Q: A phenylalanine in one of the target's loops meets side chains from two binder helices. The target is a C-type lectin domain-containing protein from Ladona fulva.

Target sequence: MEVLPPQRSEGYEFFPGIGYYKLHTASENFVNASNICRNEGAHLAIINSEEEATVLTKMLQKGEYDIVWVGFHDPRKNRDFRTIFGTPLNETGFSKWKKGQPDGASKQFCGYFDPEGLGDVECEATFPSVMNFKPLPTLSLLGTNYLAFILSMM

Starting 76-residue minibinder: SRAKRFILRIVEYMNEQQQQMFGALLYEVYMRIIKKGKSLDGLEELLEWIKEMLEAGMMSAKEALYAIAEFKESIQ

The predicted pose of the binder on its target:
């Protein structure tokens, strides 16, 4: 089943070769921002390349915003920063920390972006966010009970 | 095994269609790992992380599916 792209009336802008992005201007804490994205069928943007970082930079400059939530955090509070999907941050295509970041505070477990790079901050801080629409991949194996098979193998 | 416990816990957060997608994604990941002769440790670690995030309300079932799909692409 093909998922339709978001419409422009929903506030998403298309960047060819990169994706659909929306700047959510209301300041929310990290969890609320994530939930808002989720309710729209989107996710906090995950930066996988310099090109994506450039897109986010342009969006921030156009809207005159300094900092936005993006989709990385340290939920285990052990300085192991990961994307919201579990990929170690240093294994993405963009892991450039802003000068002086991460600052190592024991209370800063959520990730932000500004044009100079990534940073960590308290998850209860409130910022605007960048949302990225990303449809689920199409699976050719649907219609077969692979879950039972996998459980039997493990 | 620990992976089996994680999978069983994760499916509690999924409807039937999501469970079918989860199984298909896991199958593709498992076969790719085995074909490349790699350990299942990375998948087990991801499943534990997904379980923790779902339990904490920091991840939805749809996001869990995205995480597995993204992990699959990282195996190359």

How do they fit together?

A: That residue is the target's Phe85, contacted by binder helices 3 and 4. Binder helices 1 and 2 cover a hydrophobic stretch from the target's Tyr146 to Met154. All structures and binding effects here come from computation, not measurement.

Q: Call the best design so far the template. Is the first trial, S1A/Q19H/E28K, worth pursuing for binding?

A: No, it is predicted to bind worse. In the template, Ser1 hydrogen-bonds to the backbone of the target's Met154, while Gln19 and Glu28 only graze the target. Alanine lacks serine's hydroxyl, but the variant has no reliable placement, and no single swap can be blamed.

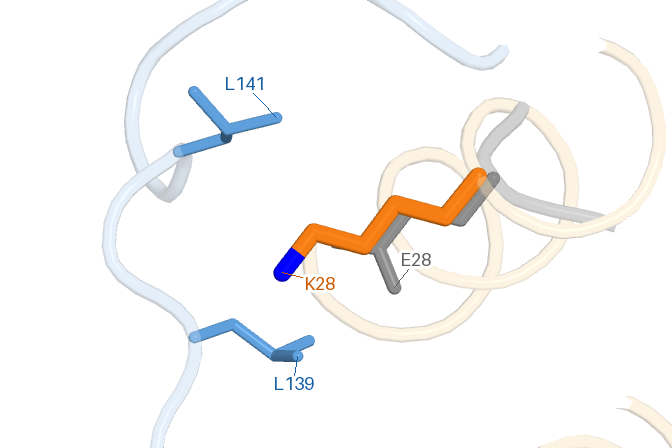
E28K near the target's Leu139 and Leu141, with the old side chain gray, the new one orange and target residues blue. Throughout, dashed lines are the polar contacts of just the one model drawn; the text counts only contacts that most of the models share.

Q: Is I7L an improvement or a regression?

A: A predicted regression. Ile7 in helix 1 rests against the target's Leu151 and Met154, and with leucine the binder's position becomes uncertain. The two are equally large and similarly greasy, so shape probably matters.

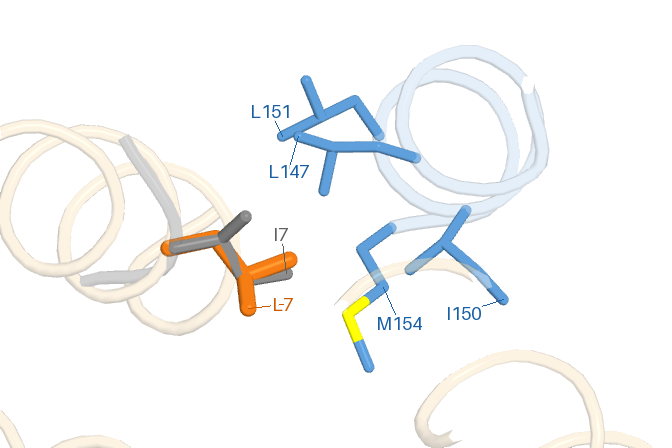
I7L beside the target's Leu147, Ile150, Leu151 and Met154.

Q: Would L26V/E63I/E70R strengthen the grip?

A: No, the modelled grip weakens greatly, leaving no dependable arrangement. The swaps shorten Leu26, which touches the target's Ile150, remove Glu63's salt bridge to the target's Arg38, and put a positive charge near its Lys134. Any could contribute.

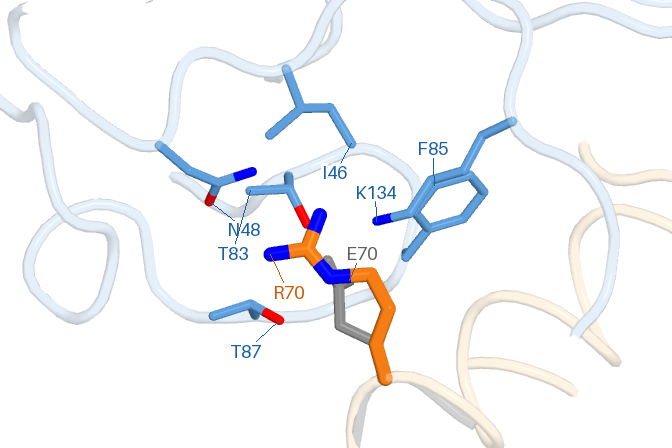
E70R, laid onto the template's pose, near the target's Asn48, Phe85, Thr87 and Lys134.

Q: If F22Y/L43N/E48Y were the only difference, would binding stay the same?

A: No, it is expected to fall sharply, with no convincing fit. The original residues merely brush the target's Leu147, Met154 and Arg76, respectively, so the contacts don't explain the loss.

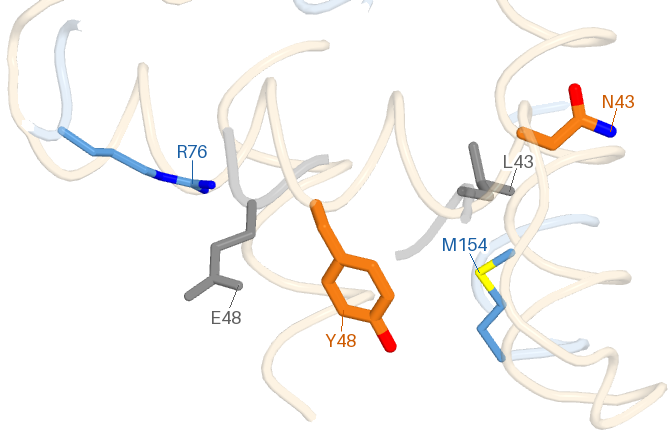
E48Y and L43N, laid onto the template's pose, with the target's Arg76 and Met154.

Q: Is I7W a weaker or stronger partner?

A: Weaker, by prediction, and again hard to place. With both leucine and tryptophan falling short, the target's Leu151 and Met154 seem to suit isoleucine's compact, branched shape.

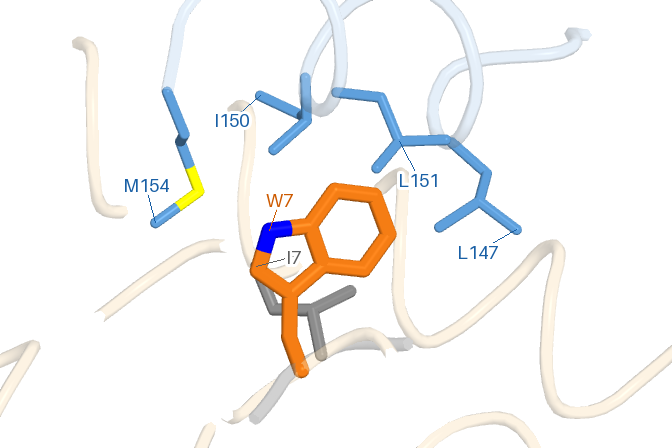
I7W beside the target's Leu147, Ile150, Leu151 and Met154.

Q: Is E63W worth pursuing?

A: No, computed binding is worse, and the pose is doubtful. Glu63 in helix 4 lies against the target's Arg38 and Phe85. Tryptophan gives up the salt bridge, and its rigid rings may fit poorly there.

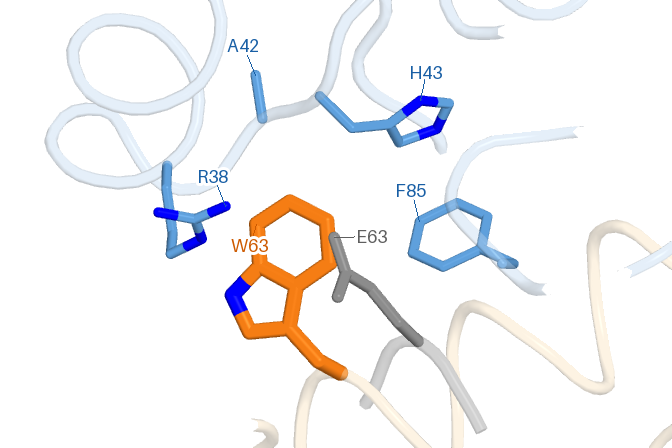
E63W among the target's Arg38, Ala42, His43 and Phe85.

Q: Does Y66W improve on the template or regress?

A: It regresses in the prediction and has no clear binding position. Tyr66, also in helix 4, sits among the target's Phe85, Lys134 and Leu136, where a larger ring system may lack room.

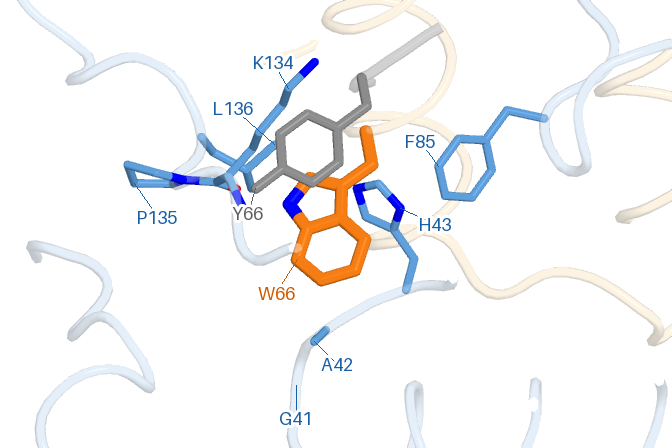
Y66W with the target's Phe85, Lys134, Pro135 and Leu136.

Q: Would Y66L strengthen the grip?

A: Yes, predicted binding strengthens, and this becomes the template. Leucine keeps tyrosine's partners. Elsewhere, the binder's Phe22 settles against the target's Leu147, and its Lys62 hydrogen-bonds to the backbone of the target's Gly41. A smaller side chain may let the helix seat better, consistent with tryptophan's result.

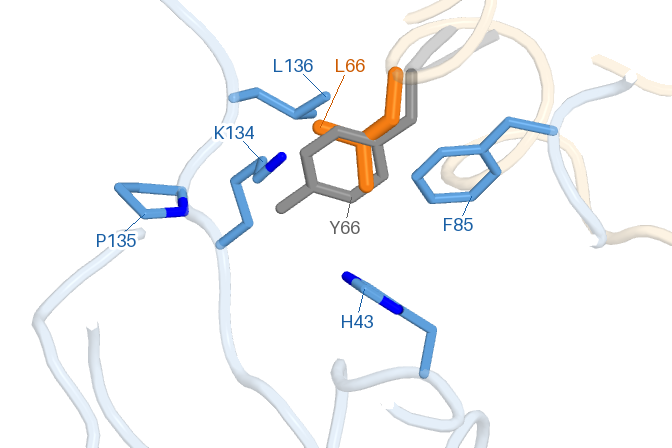
Y66L with the target's His43, Phe85, Lys134 and Leu136.

Q: With A24V/L46Q/K62R added, would binding stay the same?

A: No, it is expected to increase, so all three carry forward. Val24 keeps alanine's contact with the target's Tyr146 and adds Leu139. Gln46 hydrogen-bonds to the backbone of the target's Phe85, which leucine only skimmed. Arg62, with its forked hydrogen-bonding tip, reaches the backbone of the target's Lys134 as well as Gly41. Phe22's contact lapses, and the credit can't be divided among the swaps.

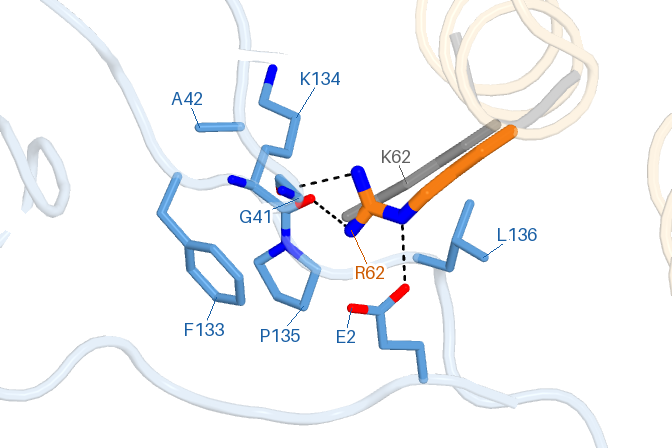
K62R near the target's Gly41, Phe133, Lys134 and Leu136.

Q: Does S60D make a weaker or stronger partner?

A: Stronger, the prediction suggests, and it joins the template. Ser60, in the loop before helix 4, already touches the target's Arg38. Aspartate keeps that contact and adds a salt bridge, the likely source of the gain.

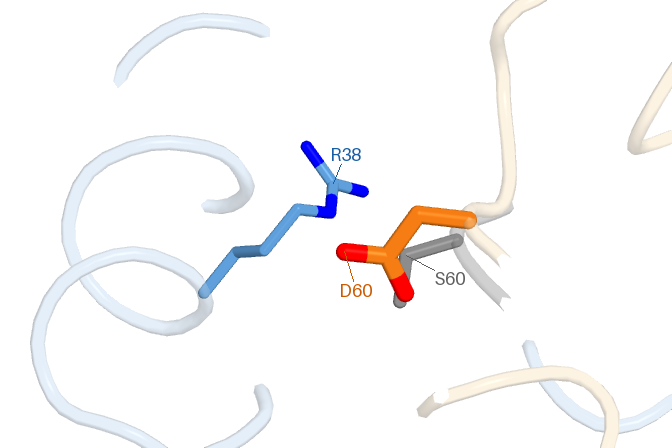
S60D beside the target's Arg38.

Q: Is M53L/E63M worth pursuing?

A: Yes, modelled binding is better, and both swaps are kept. Leu53 meets the target's Pro75, as methionine did. Met63 gives up glutamate's salt bridge but spreads across the target's Arg38, His43, Ile84 and Phe85. A flexible hydrophobic chain may suit this spot better than tryptophan, though the swap isn't tested alone.

Elsewhere, the binder's Gly57 backbone bonds to Arg38, its Met59 reaches Phe85, and its Glu45 pairs with the target's Arg82. Its Met58 leaves Pro75, and its Glu70 loses a salt bridge to Lys134.

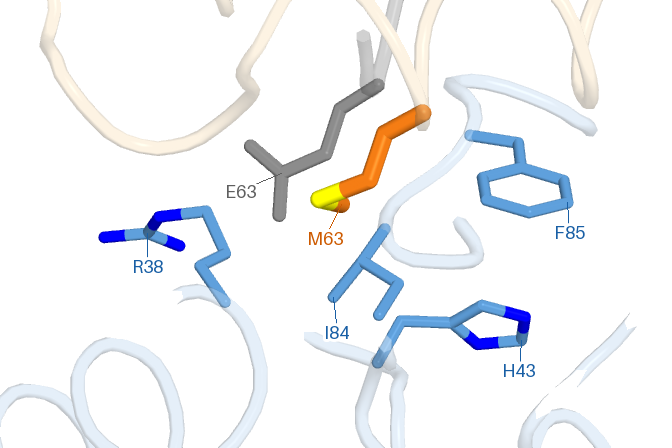
E63M among the target's Arg38, His43, Ile84 and Phe85.

Q: Is G57A an improvement or a regression?

A: A large predicted regression, with no trustworthy pose. Gly57 bonds to the target's Arg38 through its backbone, which alanine also has. The loop may therefore need a bend that only glycine makes easily.

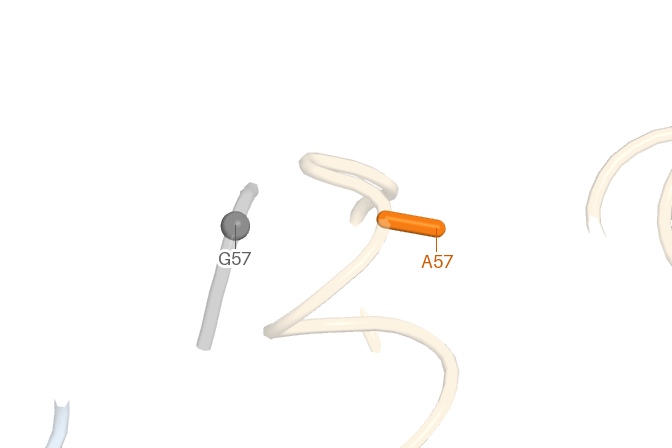
G57A, laid onto the template's pose, with no target residue close enough to draw.

Q: Would V24P/R62L tighten the grip?

A: No, the computed grip is far weaker and the placement unresolved. Val24 lies against the target's Leu139, Leu141 and Tyr146, and proline could distort helix 2. Leucine can't make Arg62's side-chain hydrogen bonds. Either might account for it.

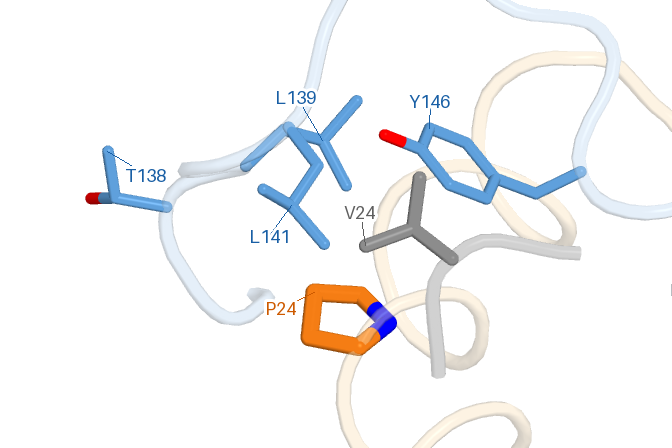
V24P, laid onto the template's pose, near the target's Leu139, Leu141 and Tyr146.

Q: Would binding stay the same with E28R/L43Q/E45N?

A: No, it is predicted to drop steeply, and no firm pose emerges. Neutral asparagine forfeits Glu45's salt bridge to the target's Arg82. Glu28 and Leu43 hardly reach the target, though a polar residue at 43 could unsettle the binder's own fold. The causes can't be separated.

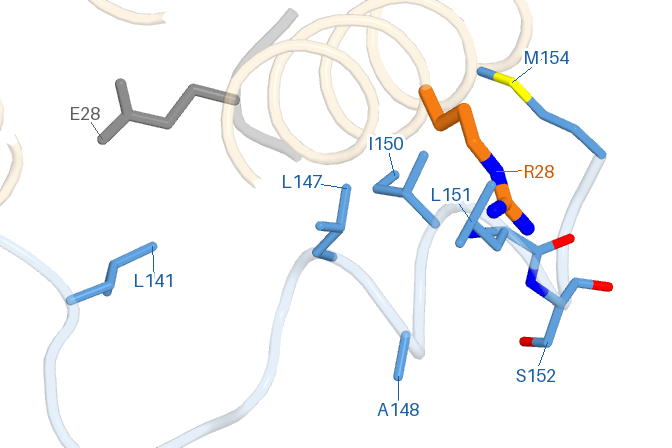
E28R, laid onto the template's pose, near the target's Leu141, Leu147, Ile150 and Leu151.

Q: Is M21E/Y27K/E52M a weaker or stronger partner?

A: Weaker, as modelled. Glu21 keeps the target's Leu139 but loses Leu136. Lys27 keeps the target's Tyr146 and Ile150 but loses Leu141 and Phe149. Met52 still touches the target's Arg76, without a salt bridge. Helix 4 also sheds some packing, although Glu70 regains its salt bridge. Charges seem misplaced on the greasy surface and missed beside the arginine, but no swap is isolated.

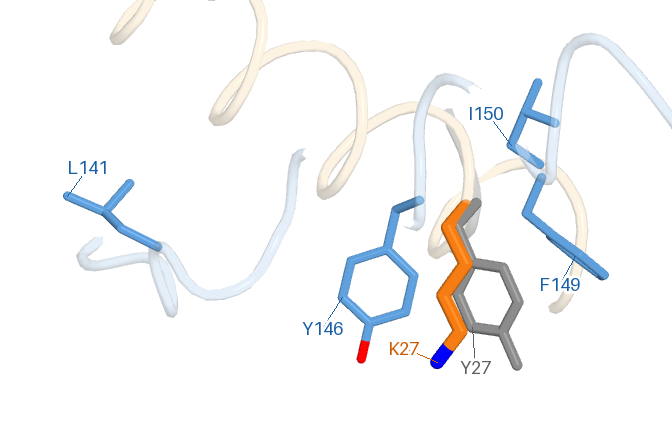
Y27K against the target's Leu141, Tyr146, Phe149 and Ile150.

Q: Is K4Q/R62P worth pursuing?

A: No, expected binding is much worse. Gln4 packs against the target's Leu151 and Met154 and bonds to the Leu151 backbone, where lysine made only glancing contact. Pro62, however, holds no lasting contact, giving up arginine's hold on the target's Gly41, Lys134 and Leu136. The binder's Gly57 also loses its bond to Arg38, while Asp60 recovers a salt bridge there that the template lacks. Proline is the likelier cause, though untested alone.

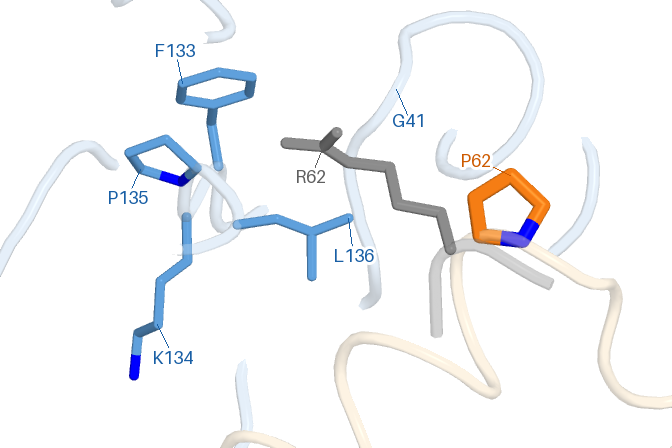
R62P near the target's Gly41, Phe133, Lys134 and Leu136.

Q: Which design comes out best?

A: The template carrying A24V/L46Q/M53L/S60D/K62R/E63M/Y66L. Its predicted binding is far better than the start's, and its interface is modelled with confidence.

Final sequence: SRAKRFILRIVEYMNEQQQQMFGVLLYEVYMRIIKKGKSLDGLEEQLEWIKELLEAGMMDARMALLAIAEFKESIQ

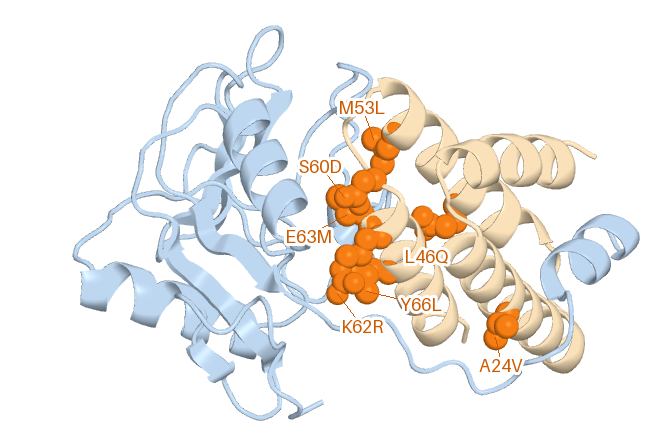
The final complex, with the target pale blue, the binder pale orange and side chains that differ from the start as orange spheres.

Q: What does this target want from a binder?

A: The predictions favor hydrophobic cover from the target's Leu136 to Met154, supplied by the binder's Ile7, Met21, Val24, Leu26, Tyr27 and Tyr30. Around the target's Phe85 they favor moderately sized hydrophobic side chains, Met63 and Leu66, with Trp49 and Leu53 on the target's Pro75.

Polar anchors complete the fit. The binder's Gln46 and Arg62 bond to target backbone, while its acidic Glu45, Glu52 and Asp60 face the target's Arg82, Arg76 and Arg38.

Single swaps argue against leucine at binder position 7, tryptophan at 7, 63 or 66, and alanine in place of Gly57. Combined swaps caution, less firmly, against prolines in the contact helices, charges at 21 and 27, and removing the polar anchors.